Target, a NIPSNAP protein from Micromonosporaceae: MIAEFRTYRCAAADLDRLAARLHAAAVPVLTDLGAEVLGPWNRIRPEGGELRYVVHWRDAAHQEQGWLEFARDRRWIEARRSPIAITIDRDVWSV

Starting nanobody, numbered sequentially along the chain: EVQLVESGGGLVQPGGSLRLSCAASGGTIRDFPVGWFRQAPGKEREFVAAISARSGNTAYADSVKGRFTISADNSKNTAYLQMNSLKPEDTAVYYCAKLEGDYYDDWGQGTLVTVSS

Predicted structure:
Amino acid sequence: MIAEFRTYRCAAADLDRLAARLHAAAVPVLTDLGAEVLGPWNRIRPEGGELRYVVHWRDAAHQEQGWLEFARDRRWIEARRSPIAITIDRDVWSV
Amino acid sequence: EVQLVESGGGLVQPGGSLRLSCAASGGTIRDFPVGWFRQAPGKEREFVAAISARSGNTAYADSVKGRFTISADNSKNTAYLQMNSLKPEDTAVYYCAKLEGDYYDDWGQGTLVTVSS
């Protein structure tokens, strides 16, 4: 099993919308693809909004195919209609 | 920093074919999935196809499955979108992007495809 840690940074004013988008769209899509999602968790920093979540994948092949299928899912495509400026950091660990 | 540049757009009649190119620099396409997206006038940007050059795995939007083929040539550091049986509904600006999970918000100028009789 692998754990993919994802950290997003955005303007503080955008954090609630980012969290709502991930909860309403990304989490259900990832779950239907057989992943387990932990979080998201968020906080406000002096630099802006910060959000993290973790995705558990069976293996690297599951992770790769999962993100390819994610990109074509209608729920996620619709959620991106209102763009949010973010930066990301990702880190992948074996379990 | 990876940069992706689209090319190969043009005017084509319905039923025609066109091949788009997504040339990478500052990075190697084997190391990240590449996706194609399109935006028609007055419509939202939509997913078209994606490939992992490392595994050869692909995904397609239902509207293009069977007509479009995404491929990658690691020696040229380039991904391709072969578009066959083109329809007026395929008219759009086409963009390629590096996929980082749910993140792919760095868009270039794109390449215009017009399908018209």
């Amino acid at each position: 099993m692998i754990a993919e840690f994802r950290t997003y940074r955005c303007a503080a004013a955008d954090l609630d919308r980012l969290a709502a988008r991930l909860h309403a769209a990304a989490v259900p899509v990832l779950t239907d693809l057989g992943a387990e999602v932990l979080g998201p968790w968020n906080r406000i920093r002096p630099e802006g909004g910060e959000l993290r979540y973790v995705v558990h994948w069976r293996d690297a092949a599951h992770q790769e195919q999962g993100w390819l299928e994610f990109a074509r899912d209608r729920r996620w495509i619709e959620a991106r209609r209102s763009p949010i400026a973010i930066t990301i950091d990702r880190d992948v660990w074996s379990v | 920093e990876v940069q992706l540049v689209e090319s190969g757009g043009g005017l084509v009649q319905p039923g025609g074919s066109l091949r788009l190119s997504c040339a990478a620099s500052g990075g190697t396409i084997r190391d990240f999935p590449v996706g194609w997206f399109r935006q028609a006038p007055g419509k939202e940007r939509e997913f078209v196809a994606a490939i992992s050059a490392r595994s050869g795995n692909t995904a397609y939007a239902d509207s293009v499955k069977g007509r479009f083929t995404i491929s990658a040539d690691n020696s040229k550091n380039t991904a391709y979108l072969q578009m066959n049986s083109l329809k007026p509904e395929d008219t759009a600006v086409y963009y390629c992007a590096k996929l980082e999970g749910d993140y792919y918000d760095d868009w270039g100028q794109g390449t215009l495809v017009t399908v018209s009789s």

All structures and binding outcomes here are predictions, with no experimental measurements behind them.

## Design 1: S55H, A59K

The starting nanobody is the first reference. Two swaps alter its CDR2 loop, where Ser55 hydrogen-bonds to target Glu64 and Ala59 rests against target Leu68. In this model, the pair appears to leave the binder far worse at binding. No reliable pose emerges. Lysine may be repelled by target Arg72, but this design cannot separate the swaps.

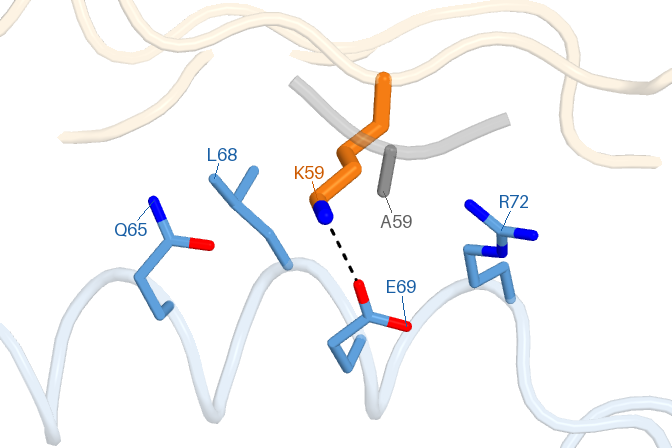
A59K near target Leu68, Glu69 and Arg72, with the old side chain gray, the new one orange and target residues blue. Here and below, any dashes link polar atoms that lie close in one sampled model; the text counts only contacts that most of the models share.

## Design 2: S55Y, G101F, D105V

Ser55, the partner of target Glu64, changes along with two CDR3 residues: Gly101 grazes target Arg6 and Trp67, and Asp105 forms a salt bridge with target Arg80. The predicted outcome is a greatly destabilized complex. The binder cannot be placed with confidence, perhaps because aromatic rings need more room than serine and glycine.

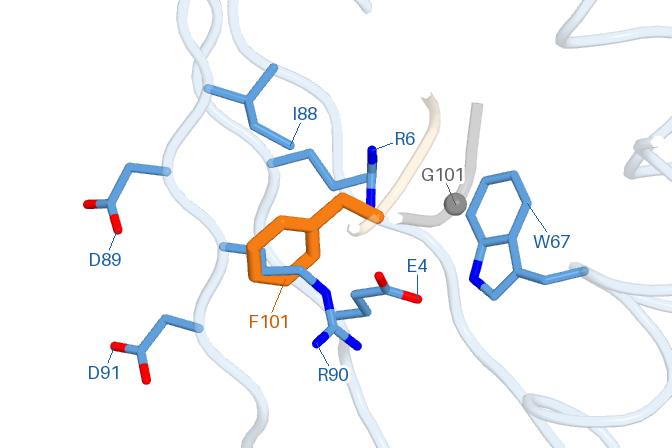
G101F laid onto the earlier design's pose, near target Arg6, Trp67 and Ile88.

## Design 3: E100D

Binder Glu100 makes a backbone hydrogen bond with target Arg6, and this swap shortens its side chain by one carbon. The E100D form is predicted to perform better than the reference, and replaces it. Asp100 keeps the bond and adds a salt bridge to the same arginine, probably because the shorter chain positions its carboxylate better. Binder Pro33 also gains contact with target Leu68.

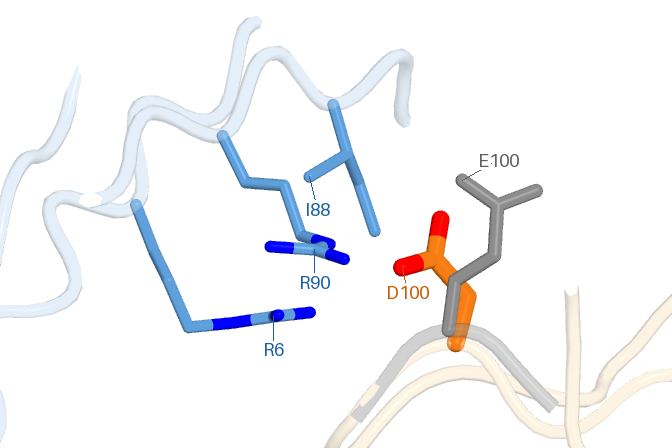
E100D with target Arg6, Ile88 and Arg90.

## Design 4: D102P

Binder Asp102 pairs with target Arg6, hydrogen-bonds to target Tyr8 and Tyr53, and lies against several aromatic rings. With D102P, predicted binding appears unaffected, so the reference stands. Proline packs against target Arg6, Trp67, Phe70 and Trp76, keeping a backbone hydrogen bond to the last. A nonpolar ring may suit this aromatic patch well enough to offset the lost polar bonds.

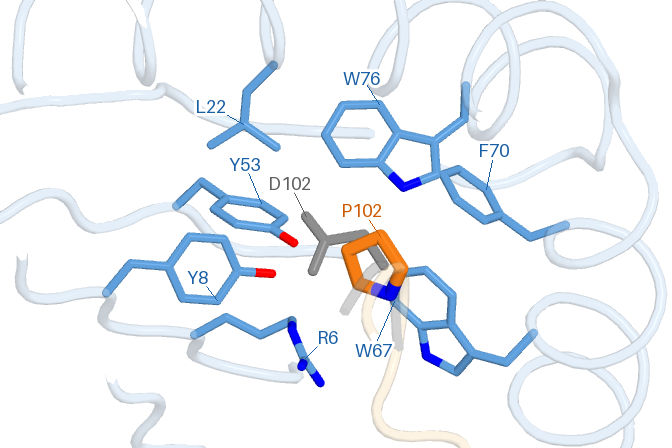
D102P among target Arg6, Tyr8, Tyr53, Trp67, Phe70 and Trp76.

## Design 5: D100P, G101Y

Binder Asp100 holds target Arg6 through both backbone and side chain, while Gly101 only brushes target Arg6, Trp67 and Phe70. The model suggests these swaps leave the binder much worse at binding. It finds no dependable pose. Proline removes a charge and a backbone NH, and tyrosine adds bulk, so either could disrupt the loop.

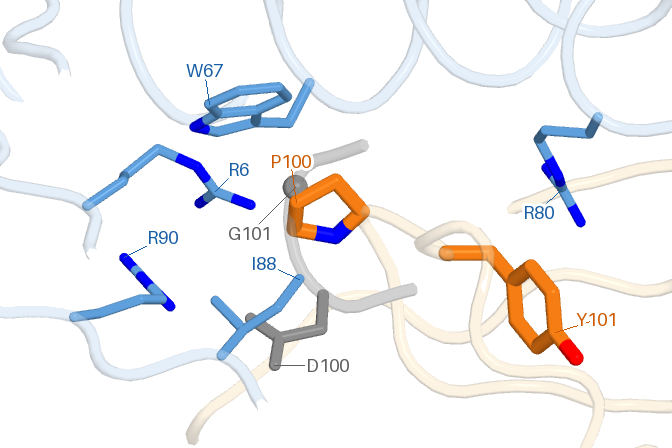
D100P and G101Y near target Arg6, Trp67 and Arg90.

## Design 6: A59T, D100S, D105K

Binder Ala59 touches target Leu68, while Asp100 and Asp105 pair with target Arg6 and Arg80, respectively. The computed outcome is a complex of about unchanged stability, and the swaps are not kept. The pose shifts, and neither Ser100 nor Lys105 holds a steady contact. Thr59, however, hydrogen-bonds to target Glu69 and Arg72, which may help compensate for the lost salt bridges.

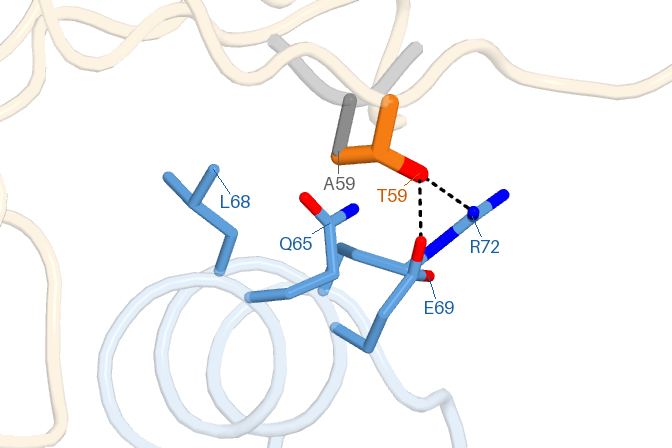
A59T with target Leu68, Glu69 and Arg72.

## Design 7: S52T, Y103T

Binder Ser52 hydrogen-bonds to target Glu64, and Tyr103 lies on target Ile86 and Ile88. This form is predicted to perform far worse than the reference. Thr52 still touches the glutamate but loses the bond, while Thr103 contacts target Tyr8 and Ile88. Awkward branching at 52 or the missing ring at 103 could be responsible.

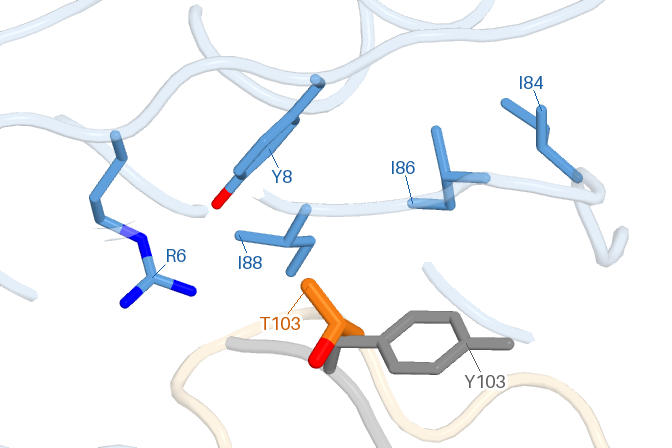
Y103T near target Tyr8, Ile86 and Ile88.

## Design 8: N57R

Binder Asn57 hydrogen-bonds to target Glu64. In the presence of N57R, modelled binding appears unaffected, and the reference stays. Arginine forms a salt bridge with that glutamate and reaches target Ala61. The cost of desolvating and ordering a long, charged side chain may cancel the benefit.

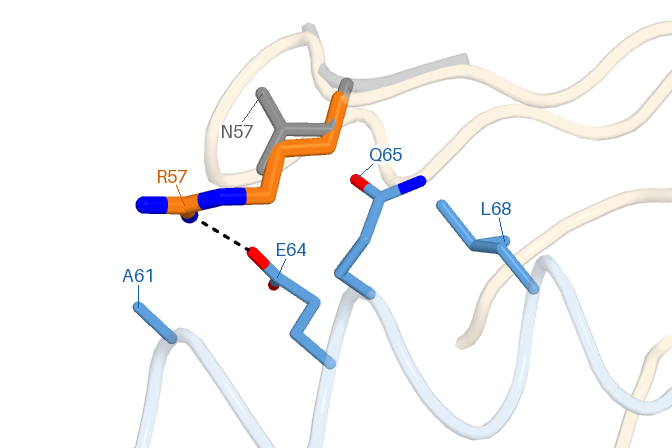
N57R with target Ala61, Glu64 and Gln65.

## Design 9: S52L, S55N

Both binder serines hydrogen-bond to target Glu64. In this model, replacing them appears to leave the binder worse at binding. Asn55 preserves its bond, but Leu52 can only lean on the glutamate, and binder Asn57 switches to target Gln65. A greasy side chain is plausibly a poor neighbor for this carboxylate.

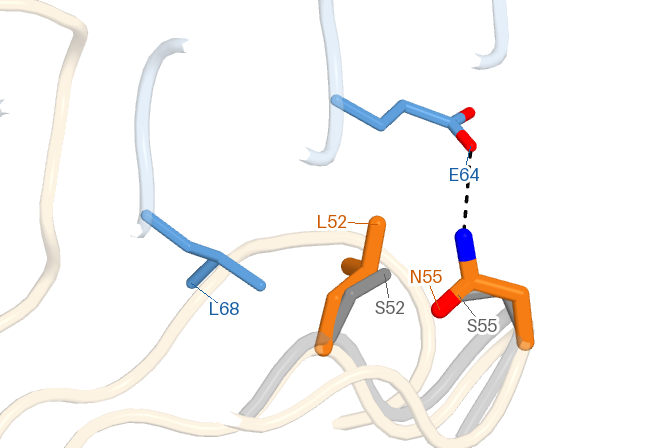
S52L and S55N beside target Glu64 and Leu68.

## Design 10: N57R, L99I, D102P

Binder Asn57 bonds to target Glu64, Leu99 skims target Ala71, and Asp102 engages target Arg6 and the aromatic patch. Together the swaps are predicted to stabilize the complex, and all three join E100D in the reference.

Arg57 and Pro102 repeat their earlier contacts, while Ile99 makes no lasting one. Binder Tyr60 gains a backbone hydrogen bond to target Arg72, although Tyr104 loses its hold on target Trp76 and Arg80. Since N57R and D102P are each neutral alone, the gain may come from their combination or from Ile99 shaping the loop.

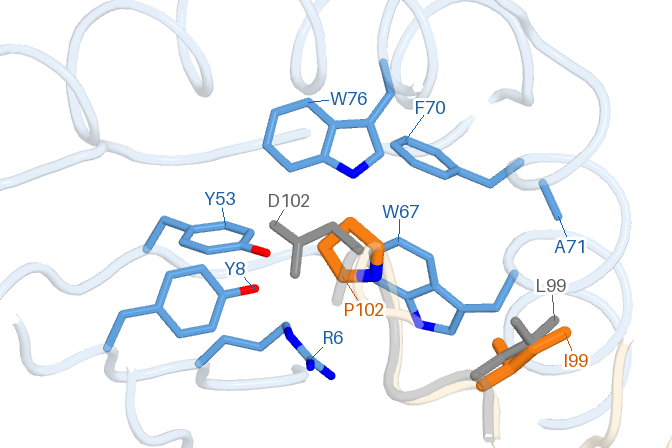
D102P and L99I near target Arg6, Trp67, Phe70, Ala71 and Trp76.

## Design 11: S55H, Y103D

Binder Ser55 bonds to target Glu64, and Tyr103 now spreads over target Tyr8, Trp76, Arg80, Ile86 and Ile88. This form is predicted to outperform the reference, and both swaps are carried forward.

His55 keeps the hydrogen bond and adds packing against the glutamate. Asp103 forms a salt bridge with target Arg6 and a hydrogen bond with target Tyr8, apparently taking over the polar role that Asp102 gave up. Binder Asp100 also pairs with target Arg90. Neither swap earns sole credit, but the acceptance of His55 points to A59K as the likelier problem in Design 1.

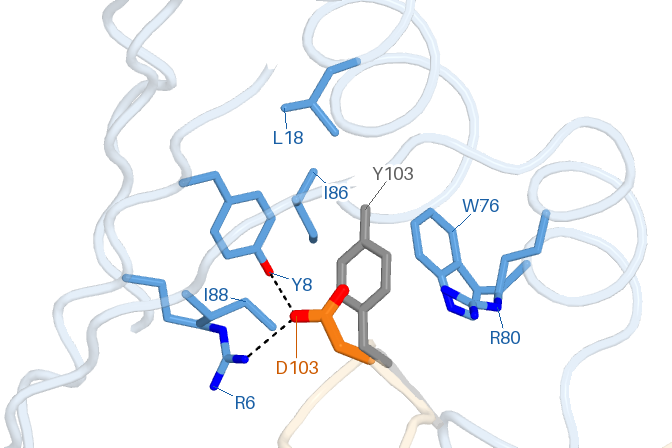
Y103D with target Arg6, Tyr8 and Ile88.

## Design 12: G101P, Y104D

Binder Gly101 lightly touches target Arg6 and Trp67, while Tyr104 lies against target Ala71, Trp76 and Arg80. The modelled outcome is a severely destabilized complex. No convincing pose remains. Proline may forbid a backbone shape that glycine allows, and aspartate probably cannot replace the ring's packing.

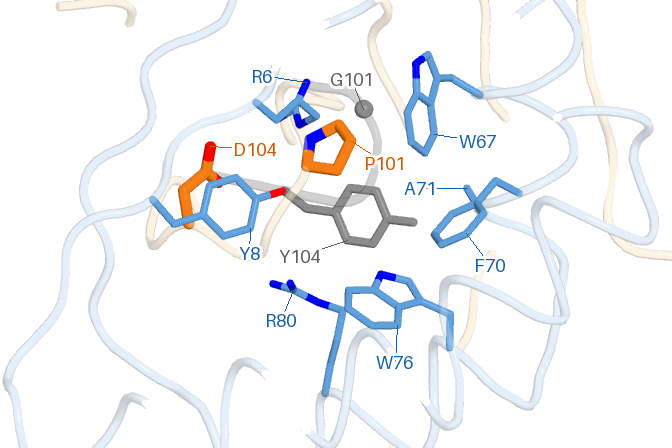
G101P and Y104D laid onto the earlier design's pose, near target Arg6, Trp67, Trp76 and Arg80.

## Design 13: D103N

Binder Asp103 contacts target Arg6, Tyr8 and Ile88, and asparagine offers nearly the same shape without the charge. The D103N form is predicted to perform far worse than the reference. Its placement becomes uncertain. This suggests that a short residue here, lacking tyrosine's broad packing surface, depends on the salt bridge to target Arg6.

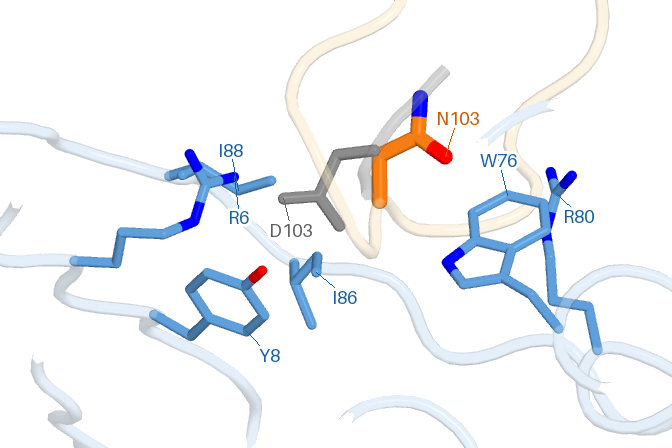
D103N near target Arg6, Tyr8 and Ile88.

## Design 14: S52D, H55Q, G101H

Binder Ser52 and His55 both bond to target Glu64, and Gly101 sits at the edge of target Arg6 and Trp67. With these swaps, predicted binding appears greatly diminished. There is no trustworthy pose to inspect. Asp52 may repel the glutamate, or His101 may crowd CDR3.

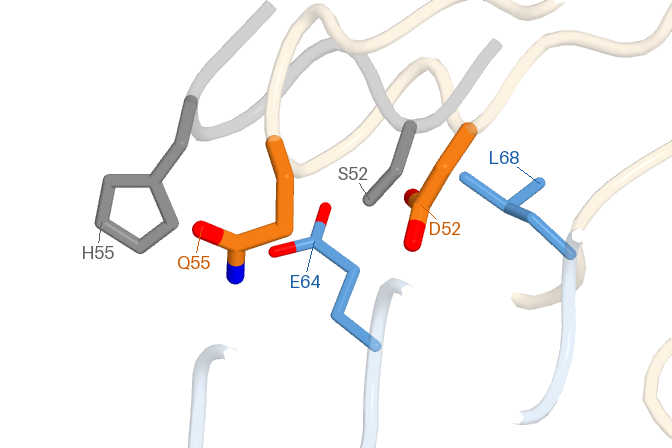
S52D and H55Q near target Glu64 and Leu68.

## Design 15: S52F, P102M

Binder Ser52 contacts target Glu64 and Leu68, and Pro102 sits against target Arg6 and the aromatic patch. In this model, the swaps appear to make binding far worse. Met102 reaches target Leu22 and Ala26, but binder Asp103 loses its bonds to target Arg6 and Tyr8, pairing with target Arg80 instead. Phe52 lacks serine's hydrogen bond. Either a displaced CDR3 or bulk at 52 could explain the loss.

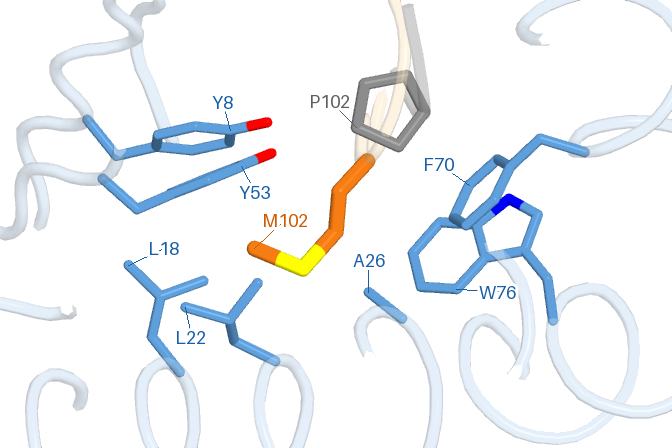
P102M among target Tyr8, Leu22, Ala26, Phe70 and Trp76.

## Design 16: S52V

Binder Ser52, bonded to target Glu64 and touching target Leu68, now changes alone. In the presence of S52V, computed binding appears sharply diminished. The model settles on no clear pose. Valine is nonpolar and, like threonine, branches next to the backbone, which probably fits poorly so close to the glutamate.

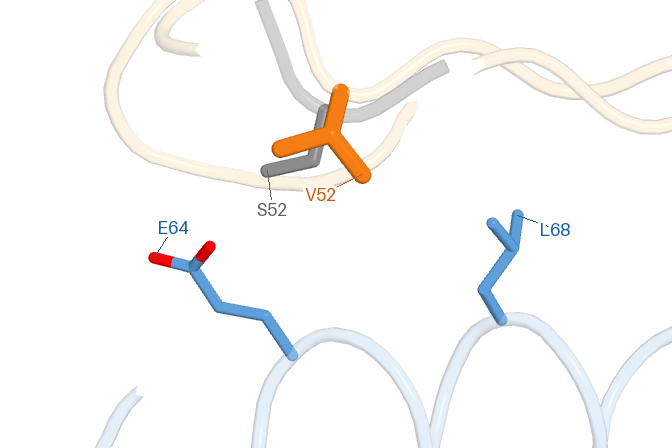
S52V beside target Glu64 and Leu68.

## Design 17: A59V

Binder Ala59 rests on target Leu68 and Arg72. In this model, A59V appears to leave binding no better or worse, so alanine stays. Valine adds contact with target Glu69, while binder Thr58 loses a backbone hydrogen bond to target Gln65, possibly an even trade.

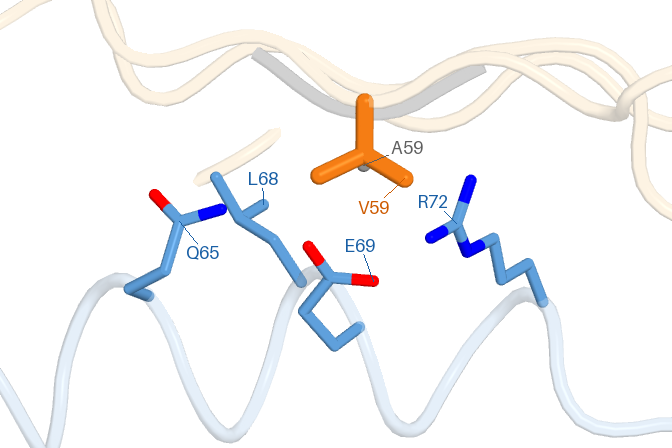
A59V with target Gln65, Leu68, Glu69 and Arg72.

## Design 18: R57N

Binder Arg57 pairs with target Glu64 and lies along target Ala61 and Gln65. Restoring asparagine leaves the predicted stability of the complex about unchanged, and the reference keeps arginine. Asn57 hydrogen-bonds to the same glutamate, so, as in Design 8, either polar contact seems sufficient.

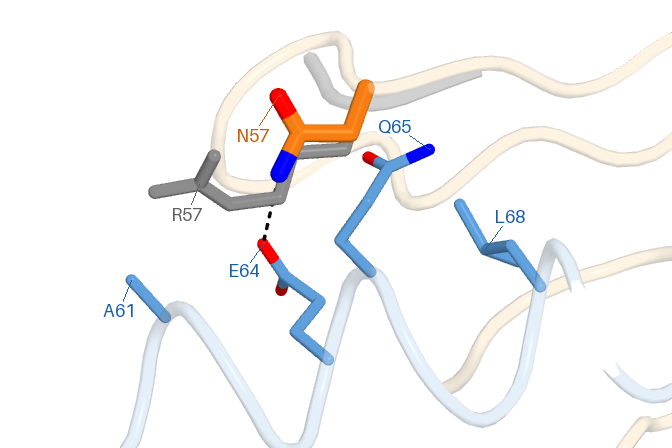
R57N with target Ala61, Glu64 and Gln65.

## Design 19: S52N, R57N

Binder Ser52 and Arg57 both hold target Glu64, by a hydrogen bond and a salt bridge, respectively. This form is predicted to perform on a par with the reference, which is retained. Asn52 only grazes target Glu64 and Leu68, and Asn57 bonds to target Gln65. Serine's hydrogen bond thus seems dispensable, suggesting that shape and polarity matter more at 52.

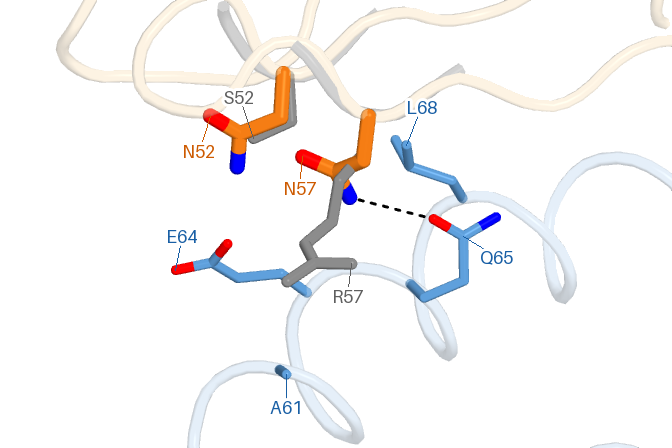
R57N and S52N near target Glu64, Gln65 and Leu68.

## What the target wants

The best design overall is Design 11, which carries S55H, N57R, L99I, E100D, D102P and Y103D. Its interface is modelled with confidence, and it is predicted to bind far better than the starting nanobody.

Final sequence: EVQLVESGGGLVQPGGSLRLSCAASGGTIRDFPVGWFRQAPGKEREFVAAISARHGRTAYADSVKGRFTISADNSKNTAYLQMNSLKPEDTAVYYCAKIDGPDYDDWGQGTLVTVSS

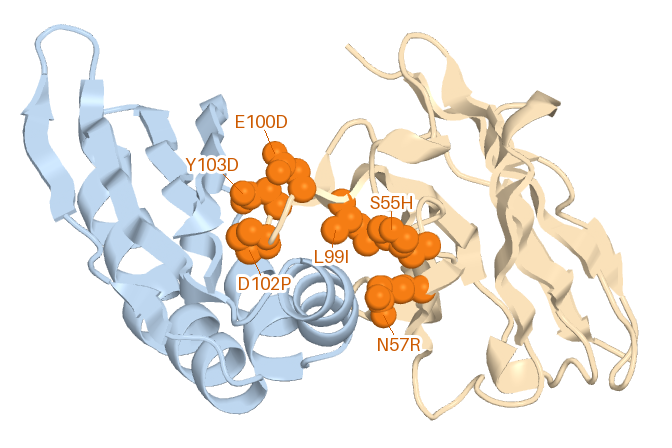
The final complex, with the target pale blue, the binder pale orange and side chains that differ from the start as orange spheres.

The predictions favor a CDR3 that brings short acidic side chains to target Arg6: Asp100, which also reaches target Arg90, and Asp103, which also bonds to target Tyr8. Between them, they favor glycine at 101 and a compact residue such as proline at 102, against target Trp67, Phe70 and Trp76. Binder Tyr104 adds aromatic packing alongside.

In CDR2, they favor polar residues around target Glu64: serine or asparagine at 52, histidine or serine at 55, and arginine or asparagine at 57. Position 59 accepts a small, uncharged side chain against target Leu68. The binder's framework adds contacts that no swap tests, including salt bridges from Glu44 and Asp62 to target Arg81 and Arg72.

The clearest things to avoid, each shown by a single swap, are valine at 52 and neutralizing Asp103 to asparagine. Lysine at 59, bulky or acidic residues at 52 and replacements of Gly101 also look unfavorable, though they appear only alongside other swaps.